Binder variants against a Chloroflexota pseudouridine synthase

The target is pseudouridine synthase from Chloroflexota: MEPRPTSSAILALLPWRNCRPSIRILKCRRWVMRARRPARAGASMTERLQKILARAGLGSRRNCETLILQGRVRVDGRPAKLGMRVDPEQAVITVDEEQLRLPAKPMYVLVNKPRGVLSSTRSQGGKPVVTDLVPAGRRLFPVGRLDLESEGLMLLTDDGDLANRLMHPRYEHEKEYRVLLNRMPDARQLETWRRGVVLADGHRTKPAKVLPERNPNEPWVRVVIREGHKRQIRETARALGLHVRRLIRVRFGPLELGDLQSGAWRPLSEGELKRLEKASVRPSTRRAAPRKTRRKAKPGTSSRRRS

The starting minibinder is: MSRSERALKQLKDYLKFYEEHADDFSPEDFRRFMESIFKQLGDLELTDEQIEVLREIFEEFLRRNQ

Modelled complex:
């Protein structure tokens, strides 16, 4: 009998419903985040007013400075001044007599999707959906899809612009999977998989990285692909006379599954978000805006391939 | 990094996420959020200090909602 008394004991102390603990969470920060507070006692989360206005969609920061100078912006009923710092959570900001509304901060979470969970926001046939794994208080949607029987890394967000950029095929994000097969592939099967095969539907797979795992307990292989053909890994295995028992996505571009357990979720880190944003910058469609600085970083000379 | 340090870092990341989005959580959403976190942390051993912090949060929560 293996007791786990610490976390289980805390769960047993969760008796109440319908509680709003926002203030109480701040007390928990005391021993974790105290050292990172600004030295300014009583300081709130103030920002320059023109930045707040720009974040609300009123224009560039320069355009928002003009609104302030024109006397069109008020803070708590008083005319705003250029350079003024305001806590938008505590102050009432109006522009042309209309109260300023800030967009909600986007959410980004990673989930380890278990088998039998749909990659959708709506259930079909009574099956659970991946968005139900995250108690976020708002509707999120999955970025991309995993088959019902597939498992692993999935990003959920309400940031539609980022999601659309991440799913665009031009970015060719690497996707890495752990594949449990019915038996370890022999050298000929590995070579054929790496070279590419023609699937039953006529699609010819591109070259892939395929590496047996060093763990001898079960026939796991790591597979890295840049394409998103429907059920590609399963159909490739079938063409080689192999059968996929489990398929787990462990990496998508700069995102890694890590130690996240099946059915668990976590927030995206700031560093991960920054790397996603860099990897998904949309090309300019400008006639007169050539990418001068990008010519120094030539495409294809910066190899990240393992071959 | 020890298990305790990883558990603390994870708890901090979840609480930061909650703090950033607190107005989006109904009381039922918050309960489910905390249950989800504790279920995930249940696979990690927590130090007595970490448990005491979590206990203080729940006690304050219970006290204010009596």
């Amino acid at each position: 009998m293996e007791p786990r008394p610490t976390s289980s004991a805390i769960l047993a102390l969760l008796p109440w419903r319908n509680c709003r603990p926002s203030i109480r969470i701040l007390k928990c920060r005391r021993w974790v985040m105290r050292a990172r507070r600004p030295a300014r006692a009583g300081a709130s989360m103030t920002e320059r007013l023109q930045k707040i206005l720009a974040r609300a969609g009123l224009g560039s920061r320069r355009n928002c400075e003009t609104l302030i100078l024109q006397g069109r912006v008020r803070v708590d009923g008083r005319p705003a001044k250029l350079g003024m710092r305001v806590d938008p959570e505590q102050a009432v900001i109006t522009v042309d007599e209309e109260q300023l509304r800030l967009p909600a901060k986007p959410m980004y979470v990673l989930v380890n999707k278990p088998r039998g969970v749909l990659s959708s926001t709506r259930s079909q046939g009574g099956k659970p959906v991946v968005t139900d794994l995250v108690p976020a208080g708002r509707r999120l949607f999955p970025v991309g899809r995993l088959d019902l029987e597939s498992e692993g890394l999935m990003l959920l967000t309400d940031d539609g612009d980022l999601a659309n950029r991440l799913m665009h095929p031009r970015y060719e994000h690497e996707k890495e999977y752990r594949v449990l097969l019915n038996r370890m592939p022999d050298a000929r099967q590995l070579e054929t998989w790496r070279r590419g095969v023609v699937l039953a539907d006529g699609h010819r797979t591109k070259p892939a990285k395929v590496l047996p795992e060093r763990n001898p307990n079960e026939p796991w292989v790591r597979v890295v692909i840049r394409e998103g053909h429907k059920r590609q890994i399963r159909e490739t295995a079938r063409a080689l006379g192999l059968h996929v028992r489990r398929l787990i996505r462990v990496r998508f571009g700069p995102l890694e599954l890590g130690d996240l357990q099946s059915g668990a979720w976590r927030p995206l880190s700031e560093g991960e978000l920054k790397r996603l944003e860099k990897a998904s910058v949309r090309p300019s469609t400008r006639r007169a805006a050539p990418r001068k600085t990008r010519r120094k970083a030539k495409p294809g000379t910066s190899s990240r391939r393992r071959s | 990094m020890s298990r305790s340090e990883r558990a603390l870092k994870q708890l901090k990341d979840y609480l930061k996420f909650y703090e950033e989005h607190a107005d989006d959580f109904s009381p039922e959403d918050f309960r489910r959020f905390m249950e989800s976190i504790f279920k995930q942390l249940g696979d990690l051993e927590l130090t007595d200090e970490q448990i005491e912090v979590l206990r203080e949060i729940f006690e304050e929560f219970l006290r204010r909602n009596q």

All structures and binding outcomes here are computed predictions, not measurements.

1. Problem: F17, in the binder's first helix, packs against target M107, V109, W265 and P267. Does F17V reduce affinity for the target? Solution: Yes, predicted affinity falls sharply, and no reliable bound arrangement emerges. Valine is probably too short to span this hydrophobic patch. The starting sequence remains the working design.

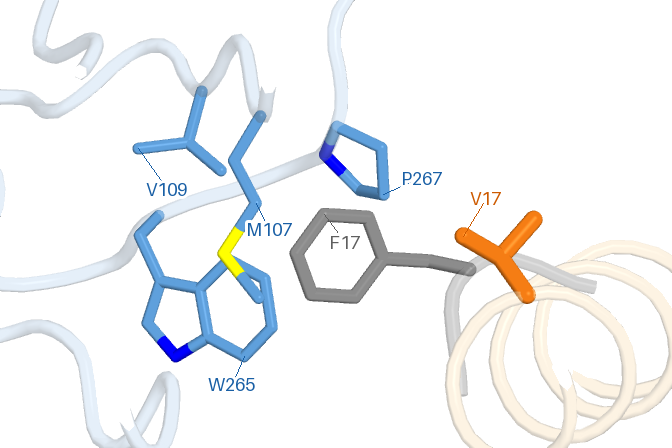
F17V beside target M107, V109, W265 and P267, with the old side chain gray, the new one orange and target residues blue. These views use one predicted model apiece and draw its polar contacts as dashes; the text goes by what most predictions agree on, which may be fewer bonds.

2. Problem: Binder R64, in helix 3, has no steady contact with the target. Predict the effect of R64E on complex formation. Solution: Complex formation is predicted to be essentially unaffected. The binder shifts, but glutamate finds no lasting partner either, which may explain why reversing the charge matters so little. The change is not kept.

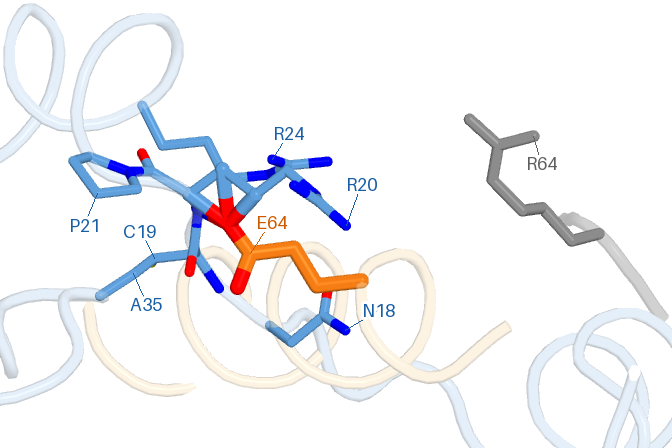
R64E with target N18, C19, R20, P21, R24 and A35.

3. Problem: Binder E28, in helix 2, has no regular target partner, while V53, in helix 3, rests against target C28. True or false: E28W with V53D makes a weaker binder. Solution: True, predicted binding is weaker. The binder docks differently, and neither new residue holds a target contact. Replacing a nonpolar contact with a charge may be costly, but the two changes cannot be judged separately. Both are dropped.

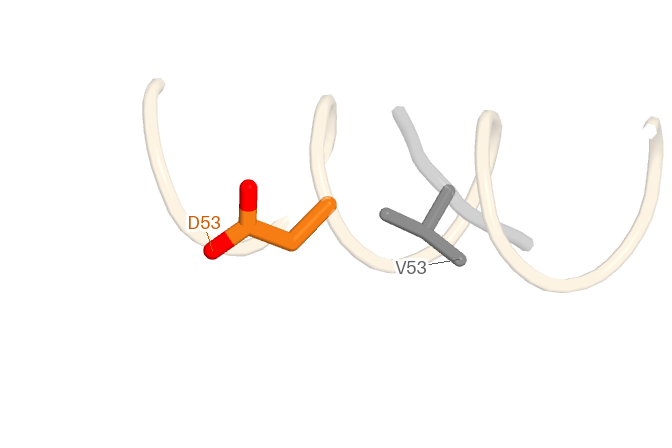
V53D, with no target residue near enough to be drawn.

4. Problem: Binder Q10, in helix 1, makes no consistent target contact. Gain, loss or no change from Q10M? Solution: A gain in predicted binding, and Q10M enters the working design. Methionine makes no steady contact either, but the binder shifts. Its D24 now packs against target M107 and forms a backbone-to-backbone hydrogen bond with G137. Binder R32 bonds to the backbone of target D132, while binder D29 leaves target G137. The benefit appears to be indirect.

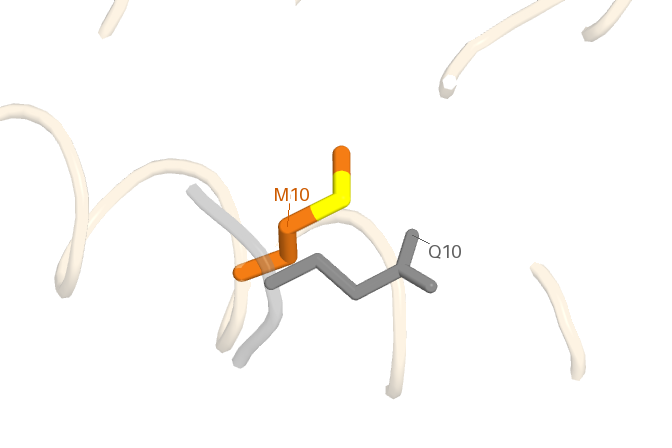
Q10M, with no target residue within drawing range.

5. Problem: Binder Y14, in helix 1, lies against target W265, R266 and P267 and hydrogen-bonds to the W265 backbone. Binder G42, in a loop, has no steady target partner. Characterise the binding outcome of Y14I with G42S. Solution: Modelled binding is severely impaired, with no dependable placement on the target, and neither change is kept. Isoleucine lacks tyrosine's ring and hydroxyl, a plausible cause, although losing a flexible loop glycine could also contribute.

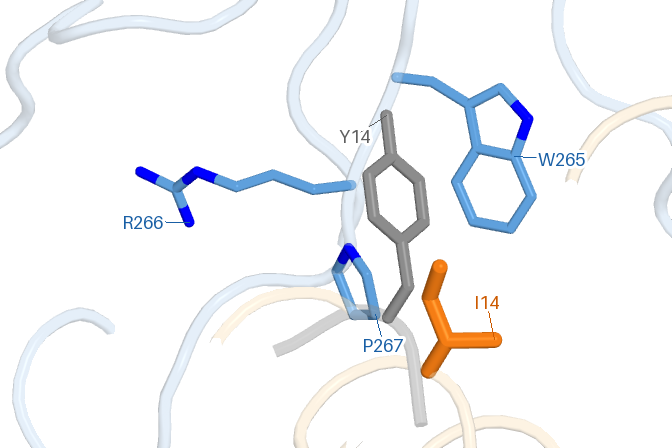
Y14I beside target W265, R266 and P267.

6. Problem: Binder D13, in helix 1, touches target S269. Will the target be bound less tightly after D13H? Solution: Yes, far less tightly in the prediction, so D13 stays. Histidine packs against target P267 and bonds to its backbone, but the binder moves. Its H21 loses a hydrogen bond to target R138, and its R55 leaves target W31. The local gain seems to cost more elsewhere.

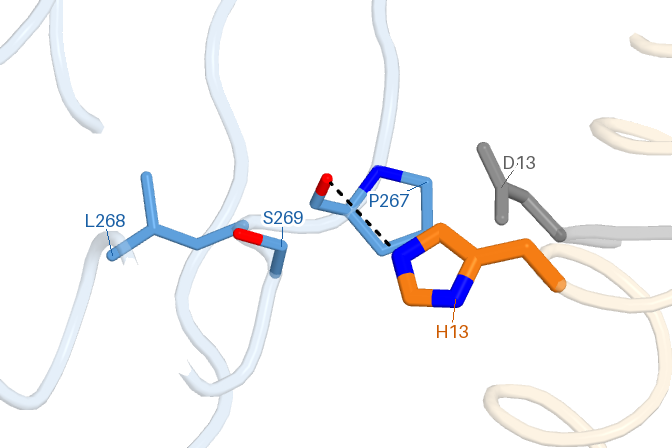
D13H beside target P267, L268 and S269.

7. Problem: Binder F17 covers target M107, V109, W265 and P267, while the binder's loop residue D43 has no lasting target contact. Does F17A with D43L reduce affinity? Solution: Yes, computed affinity drops steeply, no convincing complex forms, and the pair is set aside. The share due to D43L is unknown, but the F17V variant suggests that removing the ring could be enough.

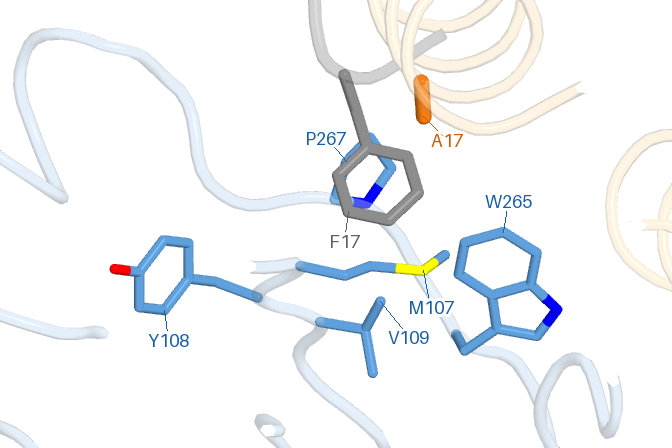
F17A beside target M107, Y108, V109, W265 and P267.

8. Problem: Binder D13 sits against target S269. Predict the effect of D13P on complex formation. Solution: Complex formation is predicted to be disfavoured, and the working design stands. Proline meets target P267 and the binder shifts. Its S36 and Q40 gain contacts, but its R6 loses a salt bridge to target D259, and its D24 lets go of target M107 and G137. Proline may strain the helix, and both replacements suggest that aspartate helps seat the binder.

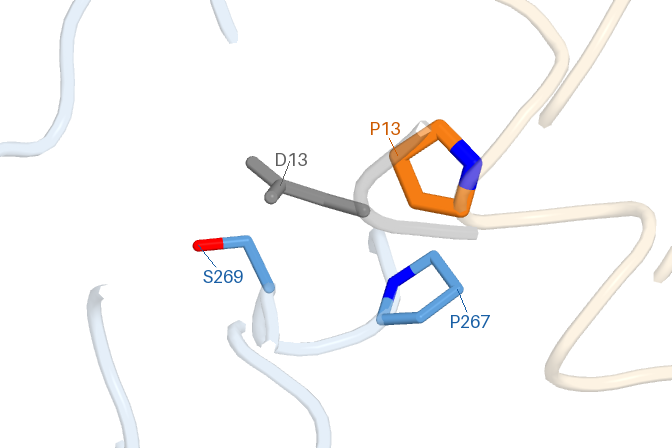
D13P beside target P267 and S269.

9. Problem: Binder D29, in helix 2, packs against target P135. True or false: D29R makes a weaker binder. Solution: False, it is predicted to be much stronger, and D29R joins the working design. Arginine lies along target P135, A136 and G137, hydrogen-bonding to the backbones of the first two. Binder D24 and F25 also gain packing on this loop. A long hydrogen-bond donor probably suits the loop's carbonyl oxygens better than a short acid does.

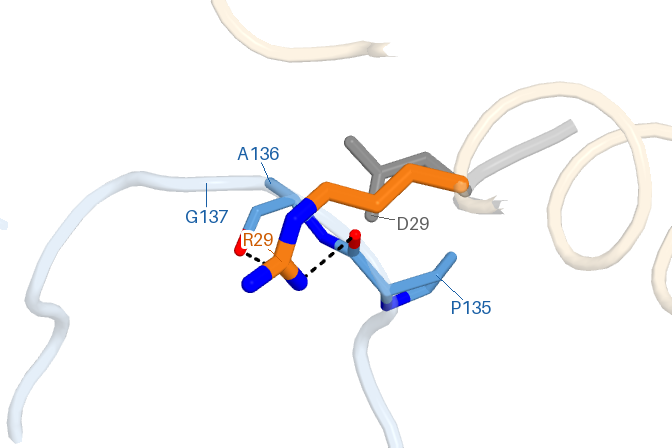
D29R beside target P135, A136 and G137.

10. Problem: Binder F33, in helix 2, leans on target W265. Gain, loss or no change from F33M? Solution: A large loss in predicted binding, so this variant is not adopted. Methionine still reaches W265, but the binder shifts. Its Y18 picks up target R37 and P38, while its D13 leaves target S269 and its R31 and M34 leave target W16. The rigid ring may help hold this design's orientation.

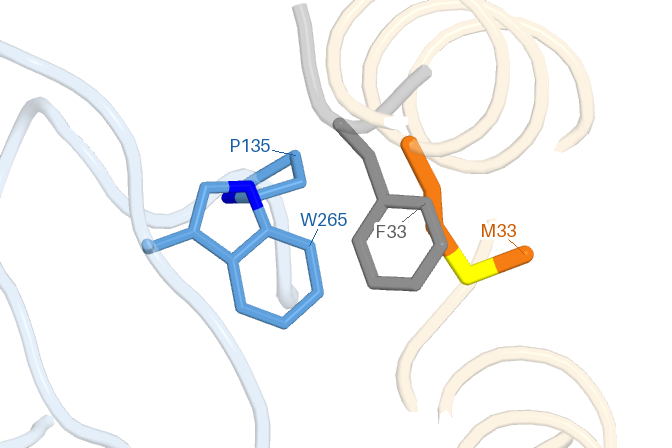
F33M beside target P135 and W265.

11. Problem: Binder F58, in helix 3, nestles among target L14, C28, W31 and V32. Characterise the binding outcome of F58L. Solution: Predicted binding is impaired, and F58 is retained. The binder docks differently, with leucine only grazing target L14. Although still hydrophobic, the smaller side chain apparently cannot bridge the same group of residues.

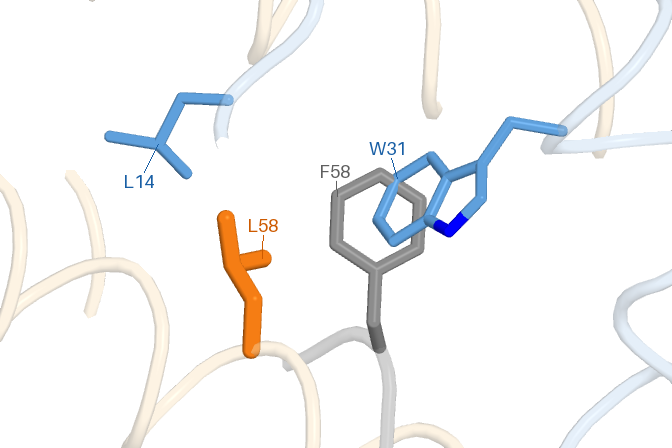
F58L with target L14 and W31.

12. Problem: Binder F33 contacts target W265 in the working design. Will the target be bound less tightly after F33I? Solution: Yes, it is expected to be bound far less tightly, and the change is discarded. No trustworthy bound structure emerges. Isoleucine branches close to the backbone and has no flat ring, so hydrophobicity alone seems insufficient here.

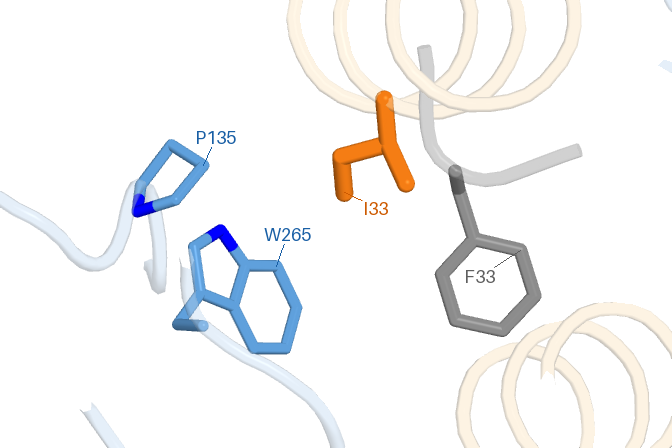
F33I beside target P135 and W265.

13. Problem: In binder helix 2, F33 touches target W265, while Q40 rests on target A264 and bonds to the W265 backbone. Does F33M with Q40N reduce affinity? Solution: No, it raises predicted affinity, and both changes enter the working design. M33 keeps the W265 contact, and N40 hydrogen-bonds to the backbones of target Q261 and W265. Binder F25 gains packing on W265, binder S36 switches its hydrogen bond to that residue's backbone, and binder K39 bonds to the backbone of target S262. Some contact with target A136 and R138 is lost. Since F33M alone fares badly, Q40N makes the difference in this setting, perhaps because the shorter amide reseats the helix. Its effect alongside F33 is untested.

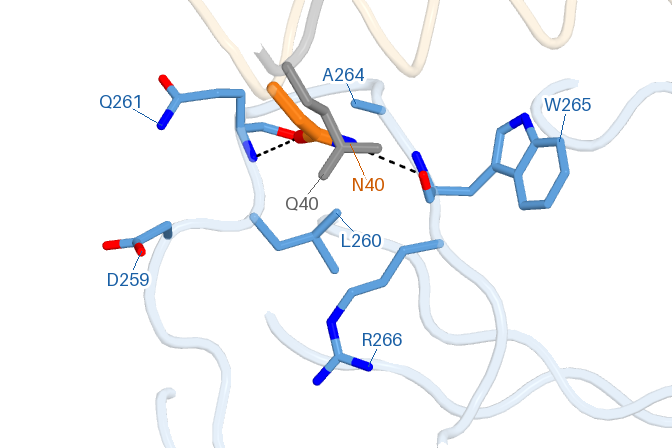
Q40N beside target D259, L260, Q261, A264, W265 and R266.

14. Problem: Binder R3, in helix 1, only brushes target D259. Predict the effect of R3A on complex formation. Solution: Complex formation is predicted to be strongly disfavoured, so R3 stays. Alanine has no steady target contact, and the binder shifts, separating its R55, F58 and E59 from target A35, V32 and R36, respectively. Lost attraction to D259 may play a part, but so faint a contact does not explain so large an effect.

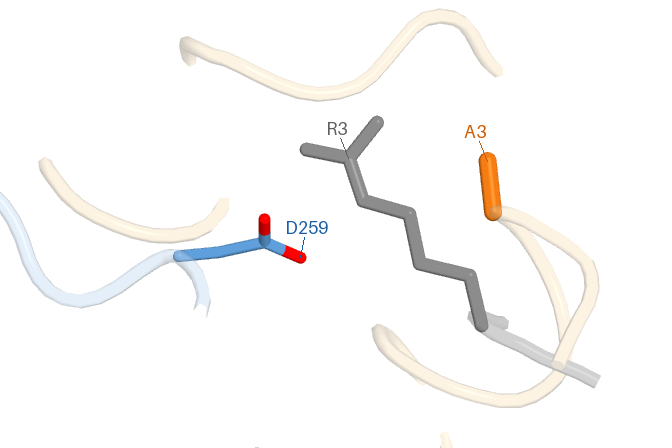
R3A with target D259.

The best design carries Q10M, D29R, F33M and Q40N, and is predicted to bind far better than the start, with a confidently modelled interface: MSRSERALKMLKDYLKFYEEHADDFSPERFRRMMESIFKNLGDLELTDEQIEVLREIFEEFLRRNQ

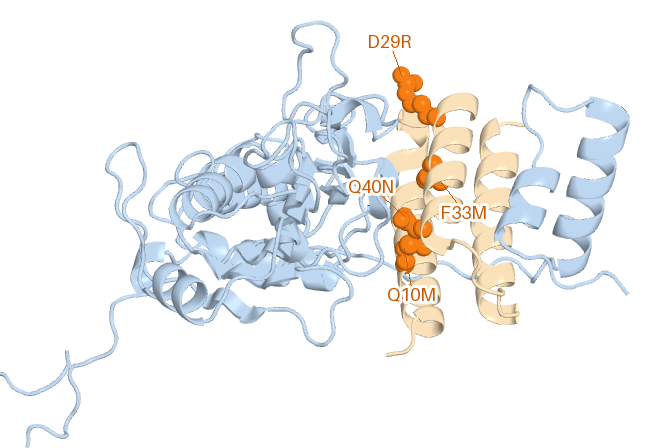
The whole final complex, with the target pale blue, the binder pale orange and the side chains that differ from the start as orange spheres.

What, then, does this target want? The predictions favour aromatic side chains at binder positions 14 and 17, against target W265 and P267, with F17 also covering target M107 and V109. They prefer phenylalanine to leucine at binder position 58, near target V32. Around these contacts, they favour hydrogen-bond donors that reach the target's backbone: arginine at 29 for the P135 loop, and asparagine at 40 for Q261 and W265. Binder position 33 needs a nonpolar partner for target W265, and the choice depends on context: phenylalanine does best alongside Q40, while methionine works alongside N40. Methionine at 10 helps without any steady target contact.

The predictions argue against shrinking F17 or F58, placing isoleucine at 33, replacing D13 with histidine or proline, or trimming R3 to alanine. They also warn against judging a change by its own contacts alone, since it can move the binder and undo distant ones.